# Reading a minibinder interface on the WSS1 homolog 2 ubiquitin-like domain

Our target is the ubiquitin-like domain of DNA-dependent metalloprotease WSS1 homolog 2, from Schizosaccharomyces pombe. The site spans several strands and their neighboring loops, and a 91-residue minibinder faces it with its second and third helices.

Here is the target: MELKFSCRGNVIALSFNENDTVLDAKEKLGQEIDVSPSLIKLLYKGNLSDDSHLQDVVKNESKIMCLIRQDKDIV

And here is the starting binder: SMMMKVAKKIKKKALKMPGIFEMVKDAKEFMEEDPKERKAIAKAFLEVAIEILKDDGIDVDIDVDNVSDTTVNNVMNALNFIVDEVEKELS

Predicted starting complex, target first:
């Protein structure tokens, strides 16, 4: 399964296995853009919950909206 | 305008699918709180919105590769419209 993340003005295509979760997607995307998965919000016809399996909530080649929280509260 | 046509159709989807309304509210909130990312968020919203409408057989001709300040303003207006209209119809 390949997903296209619209993130920071770029489209990032990443591949996943059938058993991968939304959290797995956030972790993989976070590594790609150097952002903590906890700051990533993924949206496709609604918020994608971390515990959801990707195959249940998205389709192959789905475009997913990626919103990244500002990291203002670390200090 | 084409943006307003998109907004009206997304509004209809948001009334039927609470997840789509949540997506609209989140896009609005993130654009309001992060001025530096408004172009990126507008682009992302348009890309997802176009896919949602294409799944319903609706073709939308919006250039998402080059998001101008005018397009950002149009997206902000569309998001506000959708939220206002959905809240009005649910009340």
């Amino acid at each position: 399964m390949e997903l296209k993340f619209s993130c920071r003005g770029n489209v990032i295509a990443l591949s996943f296995n059938e058993n991968d979760t939304v959290l797995d997607a956030k972790e993989k995307l976070g590594q790609e853009i150097d952002v903590s998965p906890s700051l990533i919000k993924l949206l496709y016809k609604g918020n994608l919950s971390d515990d959801s399996h990707l195959q249940d909530v998205v389709k192959n080649e789905s475009k997913i909206m990626c919103l990244i929280r500002q990291d203002k509260d670390i200090v | 305008s084409m943006m307003m046509k998109v907004a009206k159709k997304i509004k209809k989807k948001a009334l039927k699918m609470p997840g789509i309304f949540e997506m609209v509210k989140d896009a609005k909130e993130f654009m309001e709180e992060d001025p530096k990312e408004r172009k990126a968020i507008a682009k992302a919203f348009l890309e997802v919105a176009i896919e949602i409408l294409k799944d319903d057989g609706i073709d939308v001709d919006i250039d998402v590769d080059n998001v101008s300040d005018t397009t950002v303003n149009n997206v902000m207006n569309a998001l506000n419209f959708i939220v206002d209209e959905v809240e009005k119809e649910l009340s």

Every structure is predicted, and every verdict on binding is computed from it rather than measured. Each trial edits the best binder so far, which we call the working design. Edited positions always belong to the binder.

## Trial 1: D26K

We begin in helix 2, where D26 rests against the target's K41 and forms a salt bridge with it. D26K reverses the charge. In this variant, the predicted interaction with the target is preserved.

The new lysine lies against the target's K41 and L43, bringing two positive charges close together. Its added packing may offset the lost bridge. We keep the starting design.

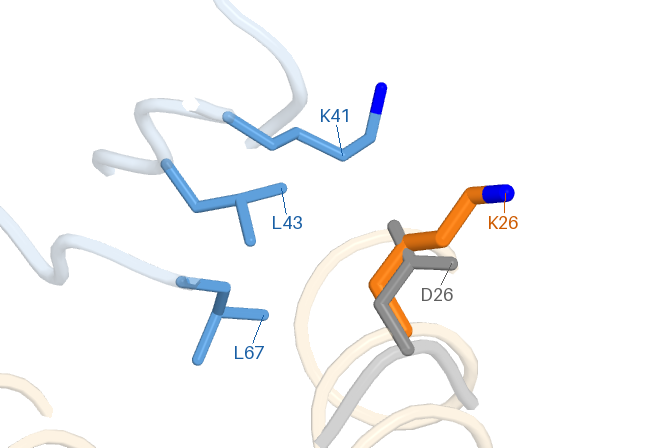
D26K beside the target's K41, L43 and L67, with the old side chain gray, the new one orange and target residues blue. Only one of the repeated predictions is pictured each time, with dashes for its possible hydrogen bonds; the discussion ignores those that don't recur across predictions.

## Trial 2: E37D

In helix 3, E37 just grazes the target's R8, and E37D shortens it by one carbon. Set against the working design, the variant's modelled binding is judged equivalent.

The aspartate has no lasting contact with the target, but there was presumably little to lose. The edit is not kept.

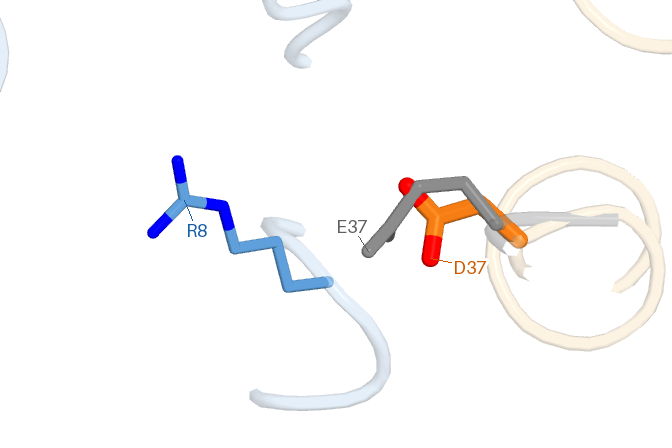
E37D with the target's R8.

## Trial 3: F30A

Now take F30 in helix 2, whose ring lies against the target's L67 and R69. F30A cuts it down to a methyl group. Per the model, this probably leaves recognition of the target intact.

Alanine still reaches the target's L67, though not R69, so the ring seems dispensable in this setting. With nothing gained, F30 stays.

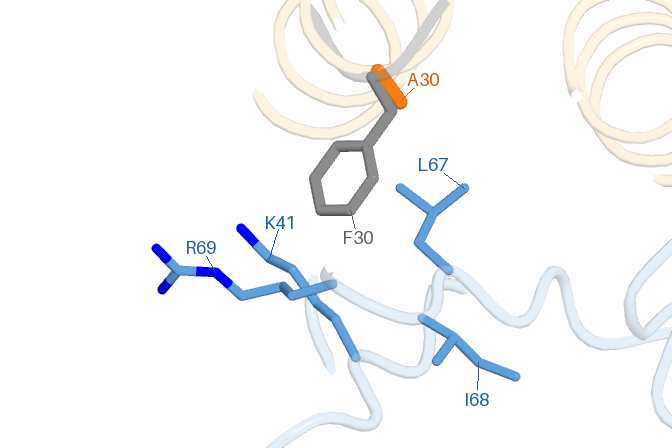
F30A with the target's K41, L67, I68 and R69.

## Trial 4: A40E

A40, in helix 3, sits against the target's R8. A40E puts an acid beside that arginine. The variant is predicted to leave this binder far less able to bind the target.

The model cannot place it reliably, so we have no new contacts to read. Perhaps the spot is too tight to suit glutamate, whatever the attraction between the charges. We keep alanine.

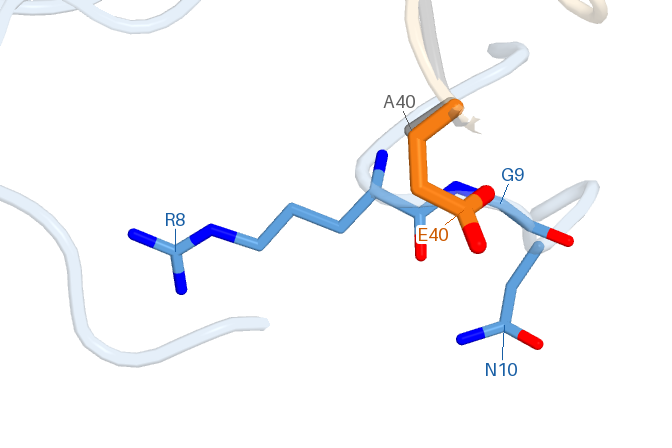
A40E, laid onto the earlier design's pose, with the target's R8, G9 and N10.

## Trial 5: G19A+D34Q+I41D

Here three edits arrive together. G19 in helix 2 shares a backbone hydrogen bond with the target's G46, D34 in the loop hydrogen-bonds to the target's Q70, and I41 in helix 3 leans on the target's L67. With G19A+D34Q+I41D, predicted binding improves.

Q34 hydrogen-bonds to the target's backbone at I68 and Q70 and lies along R69 and Q70. A19 only brushes the target's K45 and G46, while D41 still meets its L67. Elsewhere, the binder's D26 gains a hydrogen bond to the target's N47. Glutamine's reach and donor group offer a plausible explanation, but no edit is isolated. All three enter the working design.

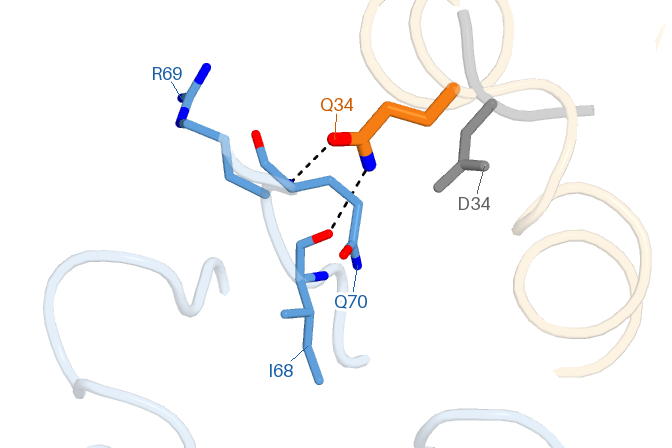
D34Q with the target's I68, R69 and Q70.

## Trial 6: D26R

D26 now touches the target's K41 and L43, with a salt bridge to K41 and a hydrogen bond to N47. D26R substitutes a long, positive side chain. In this variant, computed recognition of the target is poorer than in the working design.

Arginine keeps the packing but loses both polar interactions. Why was lysine tolerated earlier? Possibly because the starting aspartate had no bond to the target's N47 to give up, or because arginine is bulkier. D26 stays.

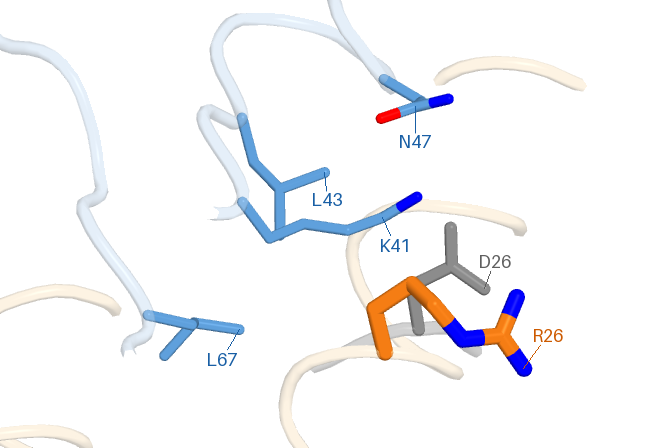
D26R with the target's K41, L43, N47 and L67.

## Trial 7: V48Q

V48, in helix 3, nestles against the target's Y44, I64 and M65. V48Q exchanges a small hydrophobic side chain for a longer, polar one. In this variant, the modelled interaction with the target is strengthened.

Glutamine still contacts the target's Y44 and M65, and it adds hydrogen bonds to the target's backbone at K45 and K63. Its stem apparently does much of valine's job while its amide satisfies backbone groups. We carry V48Q forward.

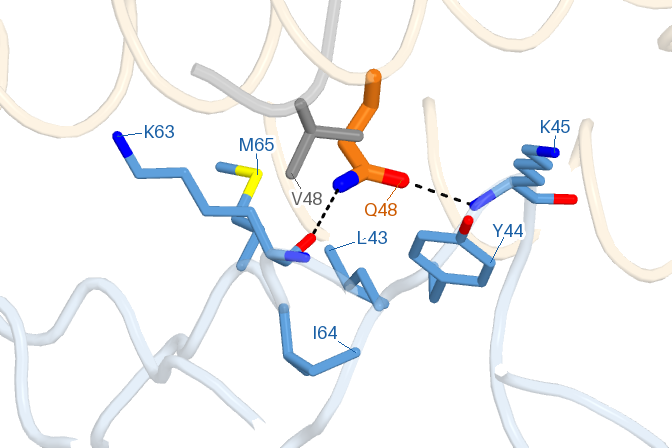
V48Q with the target's Y44, K45, K63, I64 and M65.

## Trial 8: I20T+D41N+E51R

These three positions make only glancing contacts: I20 with the target's K45 and G46, D41 with its M65, C66 and L67, and E51 with its K45. We compare I20T+D41N+E51R with the working design, and its predicted binding is judged far worse.

No dependable bound arrangement emerges. An arginine near the target's K45 could be repelled, but the contacts cannot tell us which edit is responsible. None is kept.

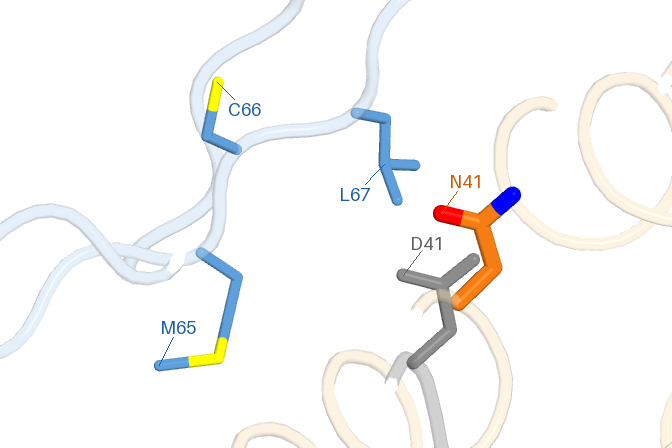
D41N with the target's M65, C66 and L67.

## Trial 9: Q34H

Back in the loop, Q34 hydrogen-bonds to the backbone of the target's I68 and rests on its Q70. Q34H replaces the flexible amide with a ring. Per the model, this probably impairs recognition of the target.

Histidine merely skims those two residues, and the hydrogen bond is gone. A salt bridge from the binder's E29 to the target's R69 also disappears. The ring likely cannot put a donor where glutamine does, and Q34 stays.

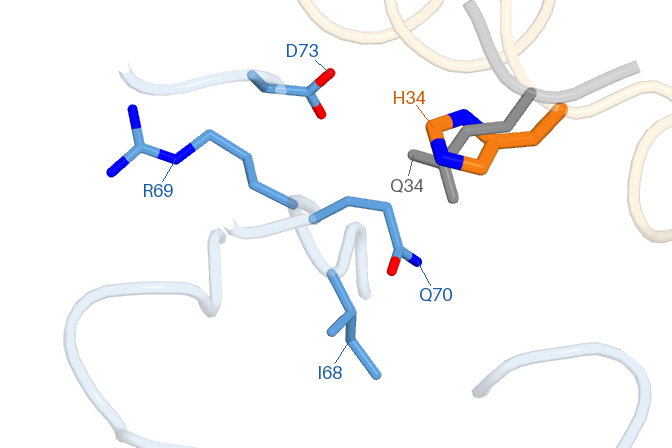
Q34H with the target's I68, R69, Q70 and D73.

## Trial 10: E22D+D26K+E37R

Consider three binder acids. E22 lies against the target's N47, D26 bonds to its K41 and N47, and E37 rests on its R8. E22D+D26K+E37R shortens the first and reverses the other two charges. The variant is expected to leave this binder much less able to bind.

D22 hardly reaches the target's N47, K26 touches the target's K41 with neither polar bond, and R37 brings its positive charge close to the target's R8. Two new positive charges facing a basic surface are a likely burden, though we cannot divide the blame. The working design is unchanged.

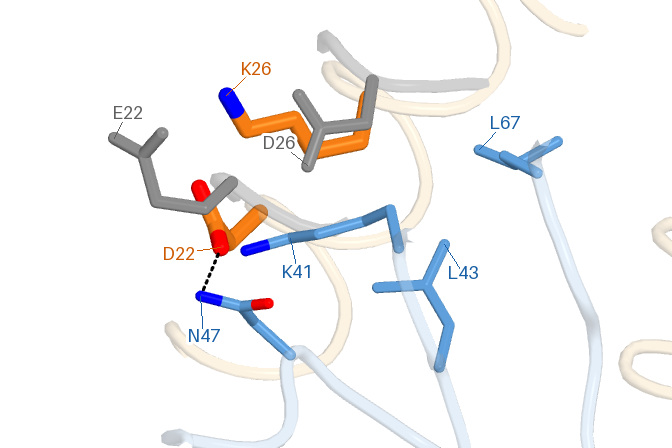
D26K and E22D with the target's K41, L43, N47 and L67.

## Trial 11: D55A

Far along helix 3, D55 lies against the target's K45 and forms a salt bridge with it. D55A removes the carboxylate. With this edit, computed binding weakens.

Alanine makes no stable contact with the target, and no other contact changes. That points fairly cleanly to a useful charge pair, and we keep D55.

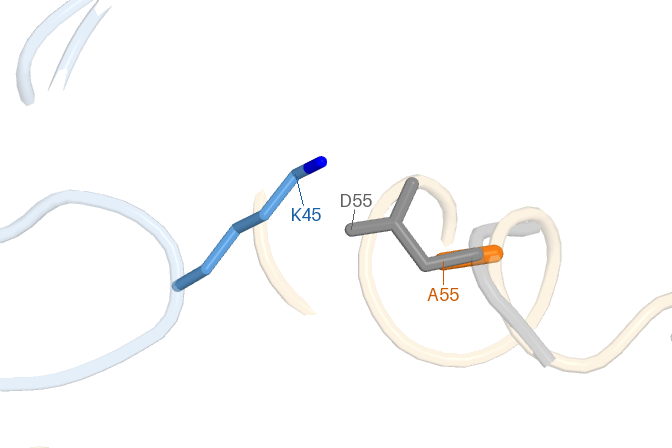
D55A with the target's K45.

## Trial 12: E37A

E37A also trims an acid to alanine, this time the one resting on the target's R8. In this variant, predicted recognition of the target is about equal to that of the working design.

Alanine scarcely reaches the arginine. The glutamate therefore seems to contribute little overall, despite its oppositely charged neighbor. We do not adopt the edit.

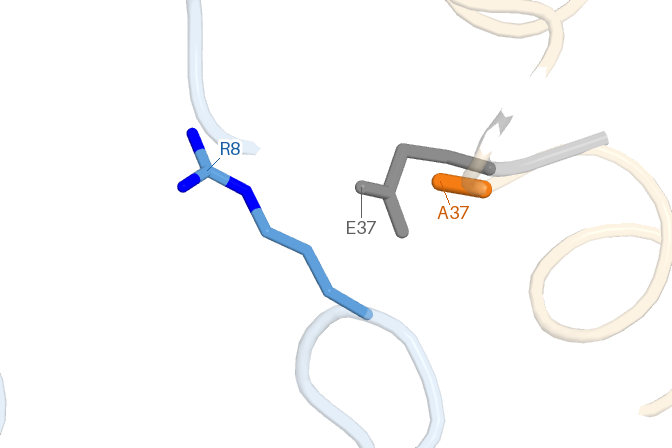
E37A with the target's R8.

## Trial 13: D26R

D26R returns, now in a binder carrying Q48. The aspartate it replaces still has its salt bridge to the target's K41 and its hydrogen bond to the target's N47. In this variant, the modelled interaction is greatly weakened.

Arginine retains only packing against K41. The lost polar bonds are again the likely cost, although the contacts do not clearly explain why it is larger here. We keep D26.

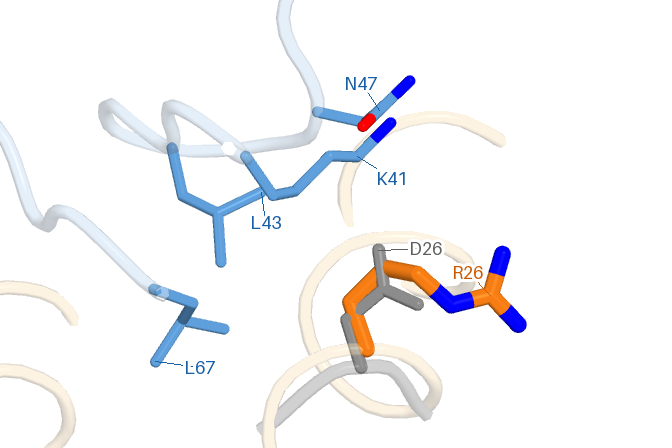
D26R with the target's K41, L43, N47 and L67.

## Trial 14: A19Q+E37R+Q48L

A19 shares a backbone hydrogen bond with the target's N47, and E37 touches the target's R8. Q48 sits against the target's Y44 and M65 while bonding to its backbone. When A19Q+E37R+Q48L is weighed against the working design, its computed binding is judged worse.

Q19 keeps the backbone bond and meets the target's G46, and R37 still touches R8. L48 fits against the target's L43, Y44 and M65, but its side chain cannot hydrogen-bond. That loss, the added positive charge, or both may be responsible. All three edits are dropped.

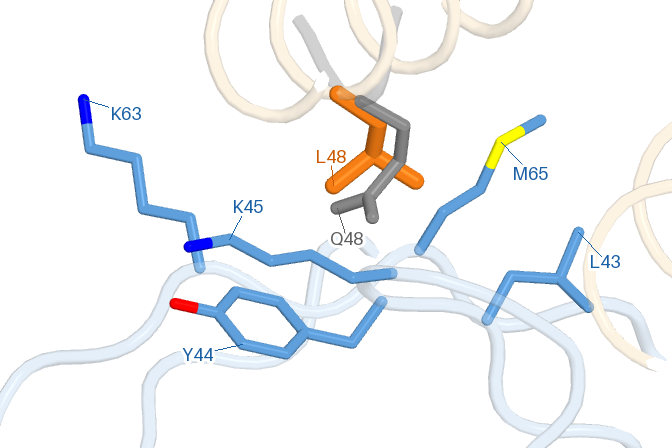
Q48L with the target's L43, Y44, K45, K63 and M65.

## Trial 15: E37Q

E37Q turns the acid lying against the target's R8 into a neutral amide of similar size. Per the model, this probably enhances recognition of the target.

Glutamine stays against R8, and the binder's D41 settles onto the target's L67. Removing the charge is unlikely to be the whole story, since alanine brought no gain. A long, neutral side chain may seat the helix better, though the contacts offer only that hint. E37Q joins the working design.

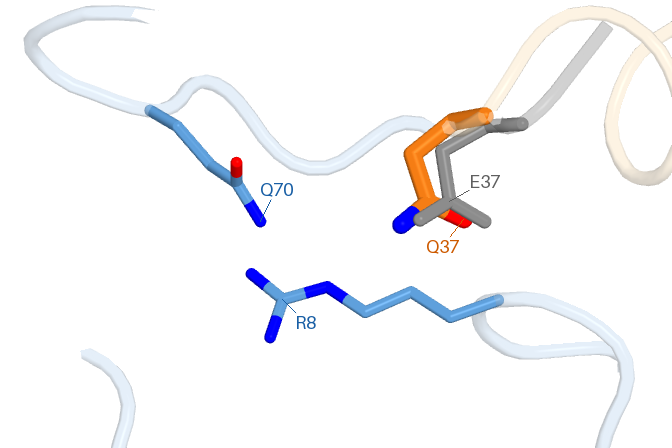
E37Q with the target's R8 and Q70.

## Trial 16: A19G+A40E+D41I

A19 has its backbone bond to the target's N47, A40 touches the target's R8, and D41 touches the target's L67. A19G+A40E+D41I restores two starting residues and revisits glutamate at position 40. The variant is predicted to leave this binder far less able to bind.

Each new residue keeps its predecessor's contact. Elsewhere, however, Q34 and Q48 lose their bonds to the target's backbone at I68 and K63, respectively, and F45 leaves the target's M65, although Q48 gains a bond to the target's L43 backbone. This suggests a shifted helix. A40E is the natural suspect given trial 4, but the other edits may contribute. We keep none of them.

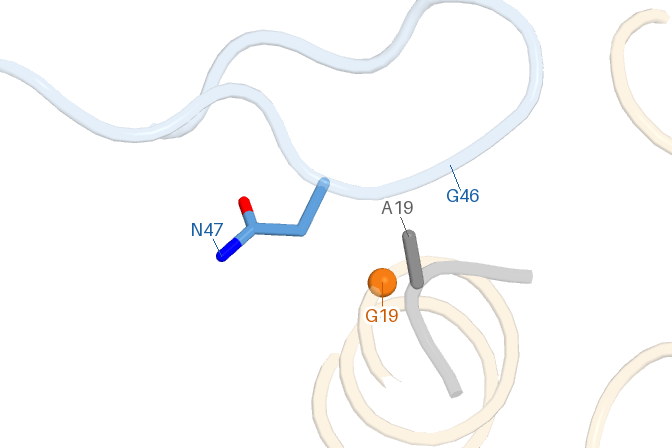
A19G with the target's G46 and N47.

## What the predictions favor

The best design overall is G19A+D34Q+E37Q+I41D+V48Q. It is predicted to bind far better than the start, with a confidently modelled interface.

Here is its sequence: SMMMKVAKKIKKKALKMPAIFEMVKDAKEFMEEQPKQRKADAKAFLEQAIEILKDDGIDVDIDVDNVSDTTVNNVMNALNFIVDEVEKELS

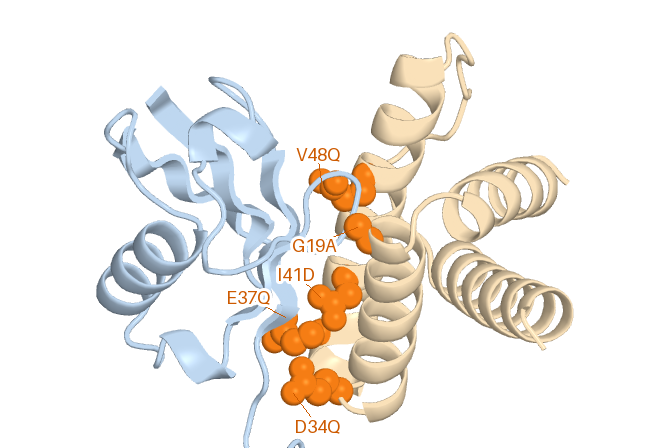
The whole final complex, with the target pale blue, the binder pale orange and side chains that differ from the start as orange spheres.

So what does this target want? The predictions favor aspartates at binder positions 26 and 55, paired with the target's K41 and K45. They favor glutamines at 34 and 48, where a flexible amide can reach the target's backbone. Beside the target's R8, they prefer glutamine at 37 and a small alanine at 40.

The binder's M23, A44, F45 and I52 supply packing across the target's L43, M65 and K45, though no trial tests them. The ring at binder position 30 appears optional, at least in the starting design.

As for what to avoid, the predictions argue against glutamate at 40, histidine at 34, removing the acid at 55, and a positive residue at 26 once the aspartate there bonds to both K41 and N47 of the target. They favor acids placed where they pair with this surface's lysines, and neutral amides where its backbone is within reach.